# Single substitutions in a nanobody directed at Cas2

The nanobody covered a surface formed by one face of a helix, the loop that follows it and an adjoining β-strand. Its target was the CRISPR-associated endoribonuclease Cas2 from Chloroflexota. All structures and binding outcomes described here were computed, not measured.

Target sequence: MFVVISYDIADDRRRLKVAQTLLDFGGERVQRSVFECYITERNYERLQRGLRRHLDIEEDSVRFYVLCEHCRAQVNLWGVARPIERPGLRII

Starting nanobody (VHH) sequence: QVQLQESGGGLVQPGGSLRLSCAASGFTLSGGEMNWVRQAPGEGREWVSSIIVFVDITYYADSVKGRFTIARDNVKNTLYLLMDSLKSDDTAVYYCARGLAVITAKIEYFDSWGQGTQVTVSS

Computed backbone of the complex, before any changes:
């Protein structure tokens, strides 16, 4: 599945830990507070459990946009943005 | 069409218990954050509890922690609030609300609301 994660976290330390968790699950930072991630449904559950450890739900917010394959294919990149690559086999 | 309908409110004595229900239609609970919010007479809305339904993770405001339990039944598409050890300060209209694609206790982000159910704890 393909998920876009956007967050608004006031505390610098919590924000860094959220970003590190997203990186640990194979997420790619596409904006300051926005990540894109190819992820299995099982790992998506684990990601959400991992993110909650670092959230203060009364101060913070996190958005999760699950895109269908058709919708993902229509994502446009403007400016200096780079397309993220689907994880796959490396052939050497 | 998204609809939320609360029920189960009423009059109880201090120390009593109630179970509130919120029947959801037009969407399934499985993908979102579901919330309870209350409004006491003459006051603003106060976040009470949240459940992130996909992972079954719960949050509570400090004022209700240890007394209230948020729960859900995916088959009935229904959210619950089990309220124990009720106090006069718990008197309010209780709303269920959806946070579409968002995890937060900030009520300004909730996109769908029920009409509410009255809970009255008489001293």
């Amino acid at each position: 599945m393909f998920v876009v994660i956007s967050y608004d976290i006031a505390d610098d330390r919590r924000r860094l830990k959220v970003a590190q968790t997203l990186l640990d699950f194979g997420g790619e930072r596409v904006q300051r507070s926005v990540f894109e991630c190819y992820i299995t449904e099982r790992n998506y559950e684990r990601l959400q459990r991992g993110l909650r450890r670092h959230l203060d739900i009364e101060e913070d917010s996190v958005r999760f946009y699950v895109l269908c394959e058709h919708c993902r294919a229509q994502v446009n990149l403007w400016g200096v943005a780079r397309p993220i690559e689907r994880p796959g086999l490396r052939i050497i | 069409q998204v609809q939320l309908q609360e029920s189960g409110g009423g009059l109880v004595q201090p120390g009593g218990s109630l179970r509130l229900s919120c029947a959801a239609s037009g969407f399934t609970l499985s993908g979102g954050e579901m919330n309870w919010v209350r409004q006491a007479p003459g006051e603003g809305r106060e976040w009470v509890s949240s459940i992130i339904v996909f992972v079954d993770i719960t949050y509570y405001a400090d004022s209700v922690k240890g007394r209230f339990t948020i729960a859900r039944d995916n088959v009935k598409n229904t959210l619950y609030l089990l309220m124990d050890s009720l106090k006069s300060d718990d008197t309010a209209v209780y709303y269920c609300a959806r946070g579409l694609a968002v995890i937060t206790a900030k009520i300004e982000y909730f996109d769908s609301w029920g009409q509410g159910t009255q809970v009255t704890v008489s001293s």

Residues were numbered sequentially along each chain, not by an antibody scheme. In the starting model, the binder's CDR2 lay against the target helix, its framework residue W47 rested on target I57 and E58, and its CDR3 formed backbone hydrogen bonds with the loop and strand. Each trial made one edit to the template, meaning the best design up to that point.

## 1. V55A

The V55A variant of the binder was predicted to lose affinity. In CDR2, V55 had rested against E45, Q48 and R49 of the target helix, and its backbone had hydrogen-bonded to R49. Alanine lacks two of valine's methyl groups and probably covered this surface less well, although the variant could not be placed reliably on the target. The template kept V55.

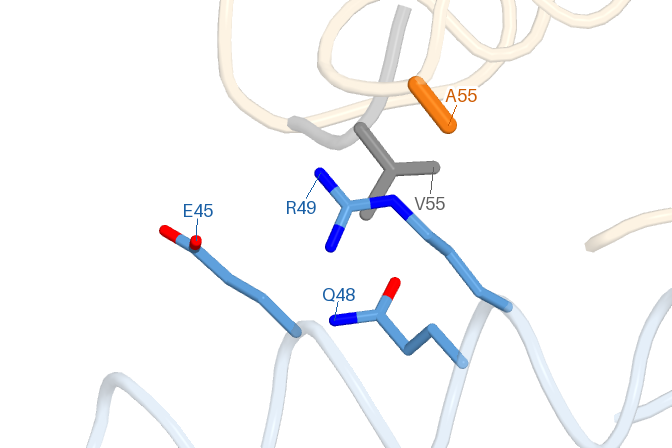
V55A beside target E45, Q48 and R49, with the old side chain in gray, the new one in orange and target residues in blue. Dashes in these pictures mark polar contacts in a single prediction; the text goes by what most predictions agree on, which may be fewer bonds.

## 2. F54G

F54G was expected to leave affinity for the target about the same. The CDR2 phenylalanine had lain against target Y44 and E45. Glycine made no lasting contact, and binder Y109 also lost its contact with target S61. That the whole ring could be removed at so little cost suggested that its net contribution was small. The edit was not carried forward.

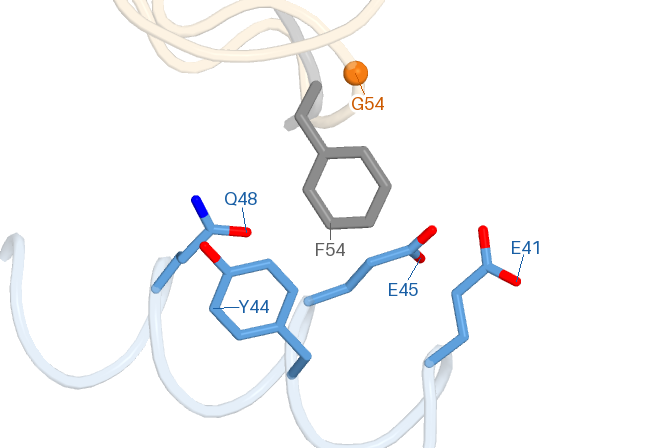
F54G with target E41, Y44, E45 and Q48.

## 3. V102N

The computed verdict on V102N was greatly reduced binding. V102 had leaned on target R63 and sat between two CDR3 residues whose backbones paired with the target strand. No dependable model of the variant complex emerged. Asparagine is polar and favors extended strands less than valine does, so it may have disturbed both the side-chain contact and the pairing. Valine was retained.

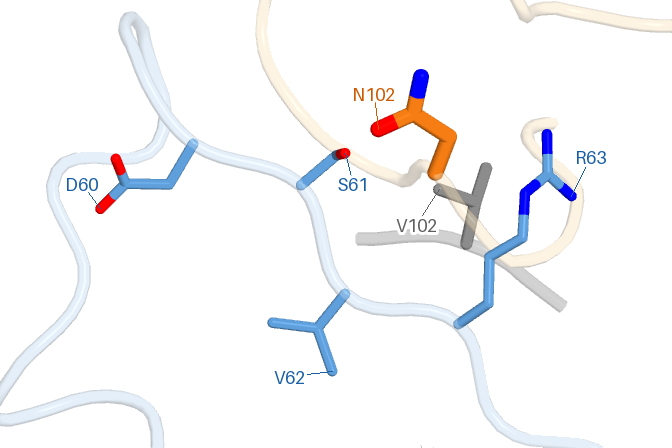
V102N laid onto the earlier design's pose, near target D60, S61, V62 and R63.

## 4. F54H

For variant F54H, predicted affinity was similar to that of the template. Histidine kept the contact with target Y44, gave up the one with E45 and formed a hydrogen bond to Q48. The new bond brought no net gain, perhaps because polar groups must give up bonds to water before bonding to each other. The template was unchanged.

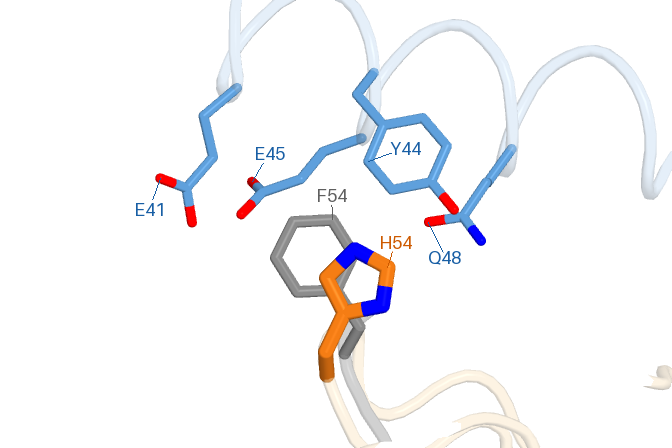
F54H alongside target E41, Y44, E45 and Q48.

## 5. I103L

The modeled effect of I103L on target engagement was a large reduction. In CDR3, I103 had paired its backbone with target V62 and set its side chain against target F64. The leucine variant had no well-defined placement. Because the two residues are equal in size and similarly hydrophobic, shape was the likely cause: isoleucine branches at the β-carbon, which suits a strand, whereas leucine branches one carbon further out. I103 stayed.

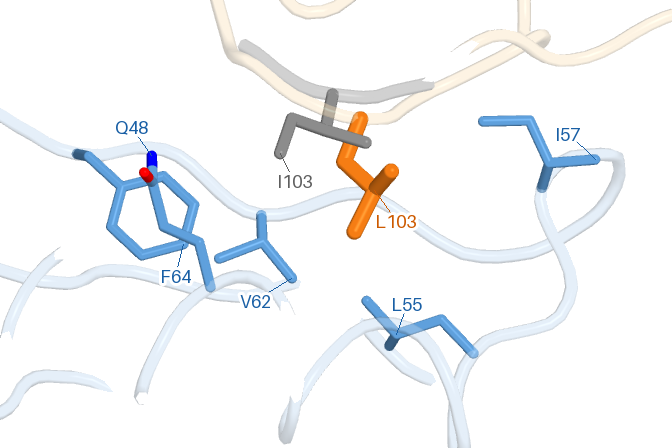
I103L among target Q48, L55, I57, V62 and F64.

## 6. F54L

In the predictions, F54L appeared to boost binding. Leucine touched the same target residues as phenylalanine, Y44 and E45, so the contacts alone did not explain the gain. A smaller aliphatic side chain may have fitted the helix surface more comfortably than a flat ring while still providing the nonpolar contact that glycine lacked. The F54L variant became the template.

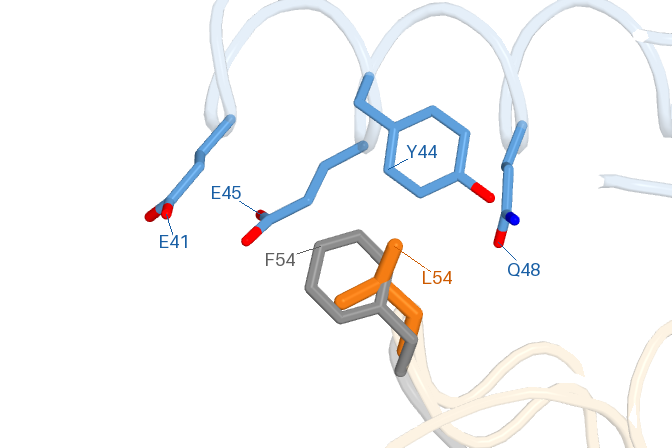
F54L next to target E41, Y44, E45 and Q48.

## 7. G31N

The G31N variant was predicted to gain affinity. G31, in CDR1, had made no persistent contact with the target. Asparagine formed hydrogen bonds to target Y44 and Q48 and to the backbone of target F64. Its amide can both donate and accept hydrogen bonds, and the benefit plausibly came from engaging the helix and the strand at once. G31N was carried forward with F54L.

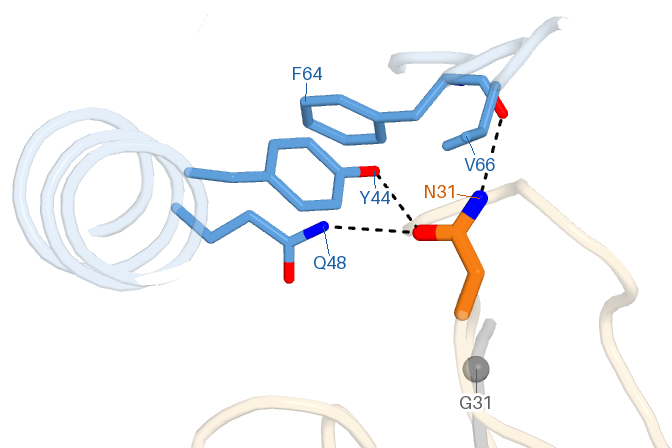
G31N with target Y44, Q48, F64 and V66.

## 8. L54Y

L54Y was expected to lower affinity for the target. In the current template, L54 reached target Q48 as well as Y44 and E45, whereas tyrosine touched only the latter two. Its binder neighbor V55 exchanged packing against target R49 for a backbone hydrogen bond to it. As with phenylalanine, an aromatic ring seemed to fit this site less well than leucine, which was kept.

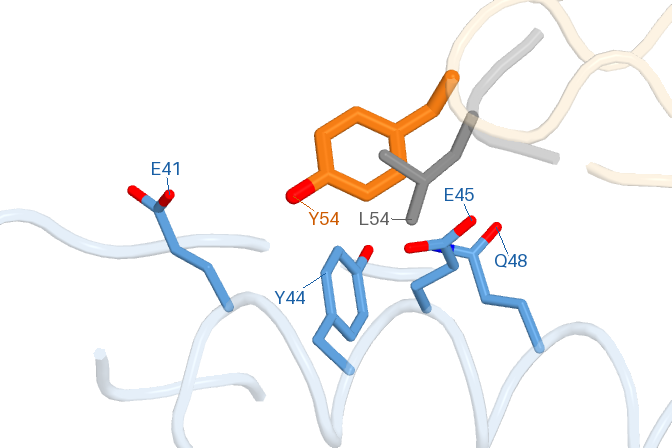
L54Y beside target E41, Y44, E45 and Q48.

## 9. V102T

The computed verdict on V102T was much weaker binding. Threonine has nearly the shape of valine, with a hydroxyl in place of one methyl group, and it replaced the packing against target R63 with a hydrogen bond. Since β-branching was preserved, the result pointed to a need for nonpolar contact here, a reading that also fitted V102N. The edit was discarded.

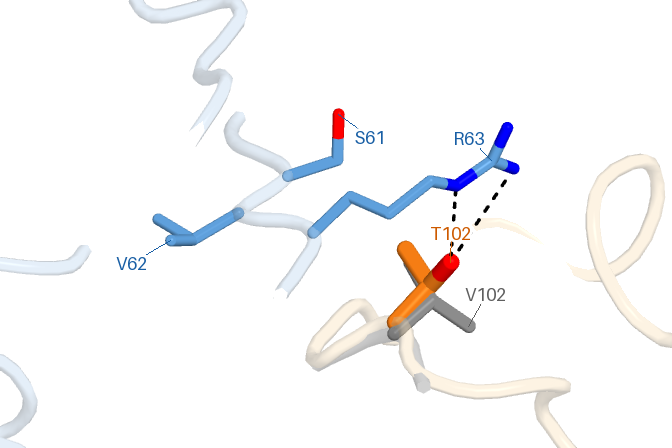
V102T near target S61, V62 and R63.

## 10. A101Y

For variant A101Y, predicted affinity was lower than the template's. This CDR3 position kept its backbone pairing with target F64, and the new ring added a contact with target Y65. The contacts therefore did not account for the decline. One possibility was that housing a bulky ring beside the paired backbones cost more than the added contact returned. Alanine remained.

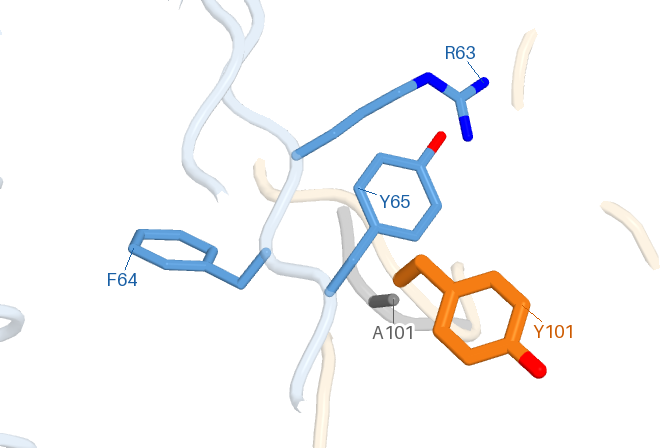
A101Y alongside target R63, F64 and Y65.

## 11. A105L

The modeled effect of A105L was a steep drop in target engagement. A105, in CDR3, had nestled against I57 and E58 of the target loop and shared a backbone hydrogen bond with target I57. The variant could not be positioned with confidence. With the two backbones so close, there was probably too little room for leucine. The template kept A105.

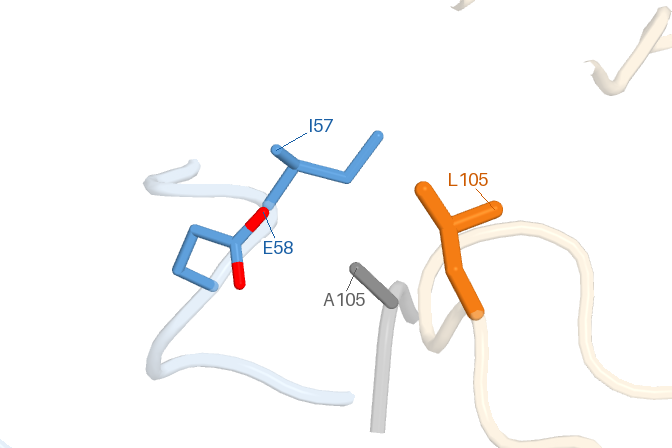
A105L with target I57 and E58.

## 12. L54R

In the predictions, L54R appeared to compromise binding. Arginine formed salt bridges with target E41 and E45 and still lay against Y44 and E45, but it lost leucine's contact with Q48. Surface salt bridges often yield little once the charges are partly stripped of water and a long side chain is immobilized, which may explain why they did not compensate. Leucine was retained.

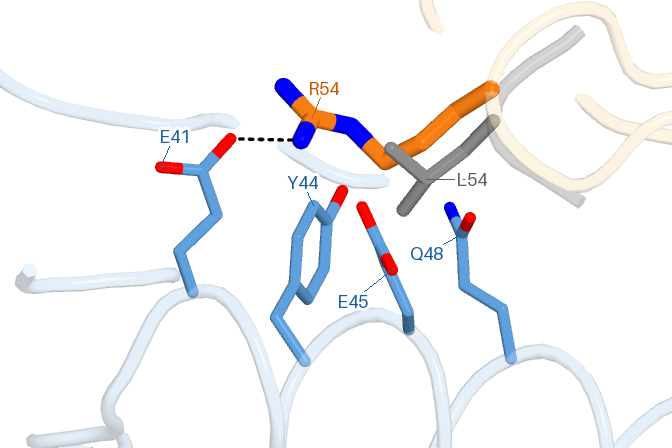
L54R among target E41, Y44, E45 and Q48.

## 13. A105P

The A105P variant was predicted to lose much of its affinity. Alanine had touched target I57 and E58 and bonded to the backbone of the former, whereas the proline variant yielded no trustworthy complex. Proline has no backbone NH to donate and restricts the chain's conformation, and either property could have upset the pairing with the target loop. The edit was not adopted.

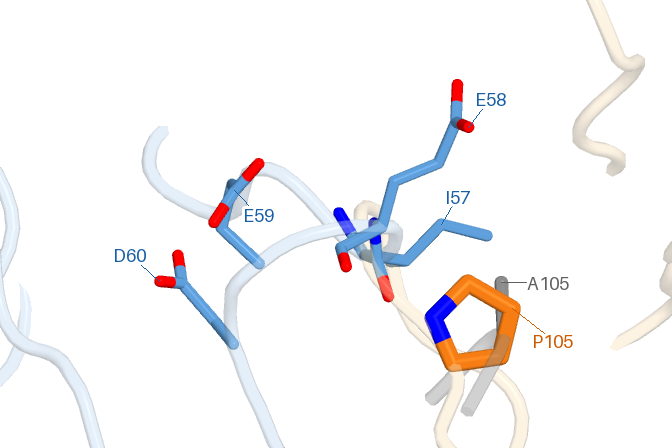
A105P laid onto the earlier design's pose, beside target I57, E58, E59 and D60.

## 14. Y59L

Y59L in the binder was expected to raise affinity for the target. In the template, this CDR2 tyrosine touched only target I57, while leucine reached both I57 and R52. Nearby, binder I52 came to rest on target R52, and the backbones of binder V55 and L100 gained hydrogen bonds to target R49 and R63, respectively. Binder K106 lost its bond to the backbone of target E59. The smaller side chain may have let the binder settle more closely. Y59L joined F54L and G31N in the template.

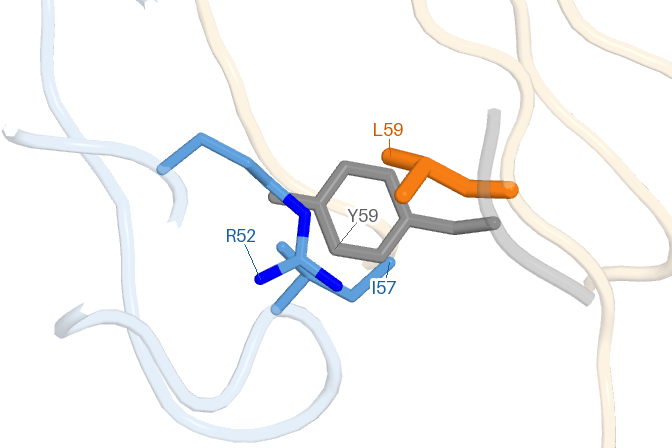
Y59L next to target R52 and I57.

## 15. I52Y

The computed verdict on I52Y was severely reduced binding. Binder I52, in CDR2, had lain against target R52, and with tyrosine in its place the binder's position was uncertain. The longer, rigid side chain may have crowded the helix or distorted CDR2, but there were no new contacts from which to judge. Isoleucine stayed.

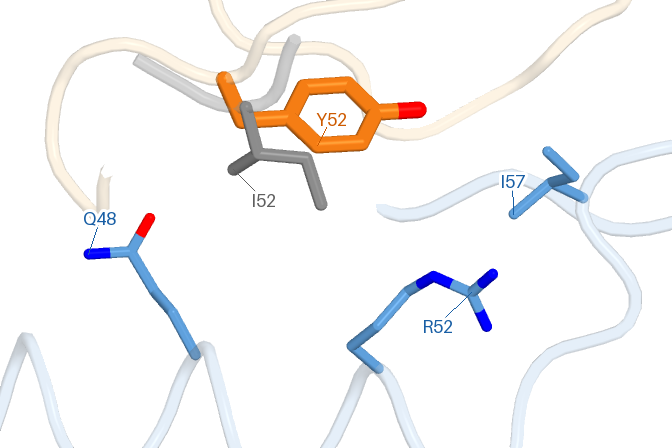
I52Y with target Q48, R52 and I57.

## 16. L59D

For variant L59D, predicted affinity was close to the template's. Aspartate preserved the contact with target I57 and replaced leucine's packing against target R52 with a salt bridge. Arginine offers both a hydrocarbon stem and a charged tip, and the two ways of engaging it seemed to be of about equal value. The template kept leucine.

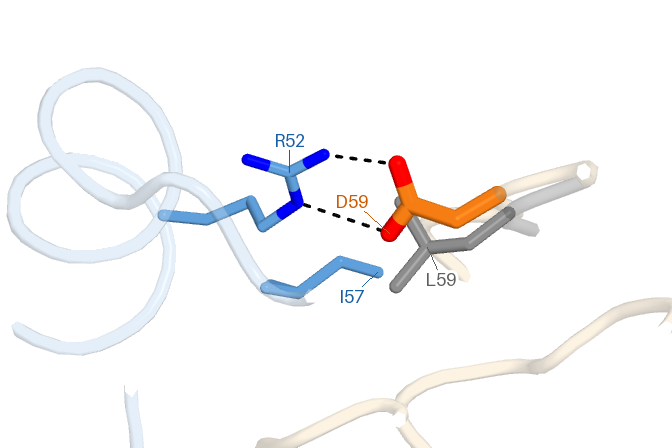
L59D beside target R52 and I57.

## 17. L59E

With L59E, modeled target engagement was comparable to that of the template. Glutamate, one methylene longer than aspartate, kept leucine's contacts with target R52 and I57 and added a salt bridge to R52. The cost of partly burying a carboxylate may have offset the attraction. The edit was not carried forward.

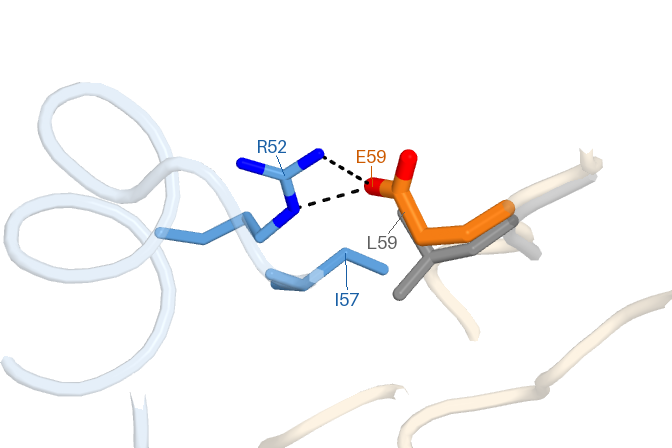
L59E near target R52 and I57.

## 18. L59W

In the predictions, L59W appeared to weaken binding. Tryptophan still touched target R52 and I57. The backbone of binder T58 gained a hydrogen bond to target R52, and binder K106 regained its bond to the backbone of target E59. However, binder N31 lost its bonds to target Y44, Q48 and F64. The large ring may have shifted the binder at the expense of CDR1, consistent with tyrosine also ranking below leucine here. L59 was retained.

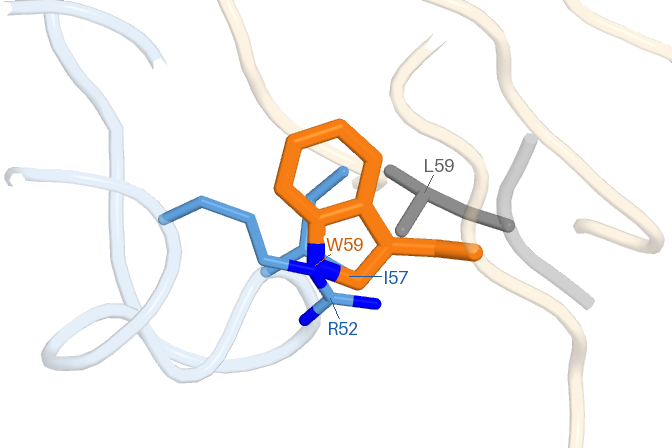
L59W alongside target R52 and I57.

## 19. V102W

The V102W variant was predicted to suffer a large loss of affinity. Valine had fitted against target R63, but no reliable arrangement of the complex was obtained with tryptophan. Its largely nonpolar ring was probably too bulky for this stretch of CDR3. Together with V102N and V102T, the result suggested that the side chain had to be both compact and nonpolar. Valine was kept.

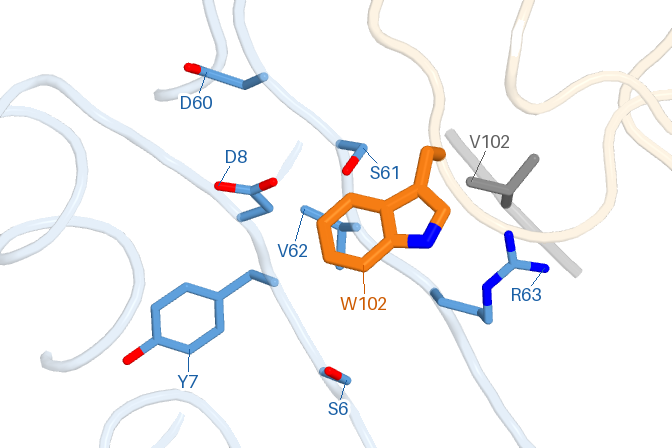
V102W laid onto the earlier design's pose, with target residues including D8, S61, V62 and R63.

## The final design

The best design was G31N/F54L/Y59L. Its predicted binding was far better than that of the starting nanobody, and its interface was modeled with confidence.

Final sequence: QVQLQESGGGLVQPGGSLRLSCAASGFTLSNGEMNWVRQAPGEGREWVSSIIVLVDITLYADSVKGRFTIARDNVKNTLYLLMDSLKSDDTAVYYCARGLAVITAKIEYFDSWGQGTQVTVSS

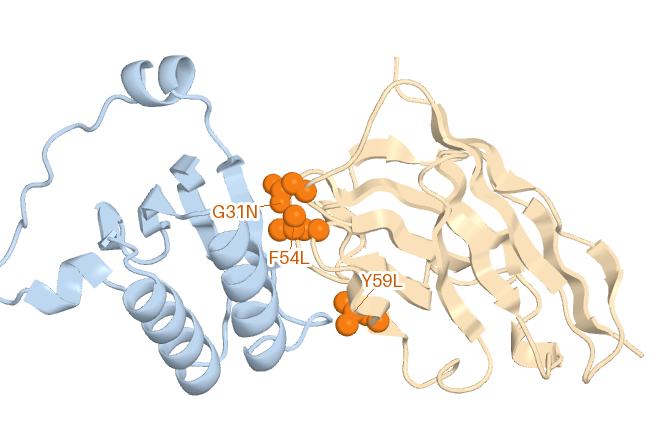
The whole final complex, with the target in pale blue, the binder in pale orange and the side chains changed by G31N/F54L/Y59L as orange spheres.

## What the predictions favored

Along the target's strand and loop, the predictions favored a closely fitted CDR3, with the backbones of binder A101, I103 and A105 paired to target F64, V62 and I57, respectively. The preferred side chains were alanine at 101 and 105, compact and nonpolar valine at 102, and β-branched isoleucine at 103. Every edit tried in this stretch lowered predicted binding, sharply so at 102, 103 and 105.

Along the helix and the start of the loop, the models favored medium-sized aliphatic residues in CDR2. Binder L54 lay against target Y44, E45 and Q48, binder V55 against E45 and R49, and binder I52 and L59 against R52. Position 59 also accepted an acidic residue without a clear gain. The one polar edit that improved predicted binding was asparagine at binder position 31, which bonded to both helix and strand.

The predictions argued against large aromatic rings at binder positions 52, 54, 59, 101 and 102, polar groups at 102, leucine at 103, leucine or proline at 105, and trimming V55 to alanine. They also gave no reason to trade a well-fitted nonpolar contact for a hydrogen bond or salt bridge, since both V102T and L54R formed such bonds and were still predicted to bind less well.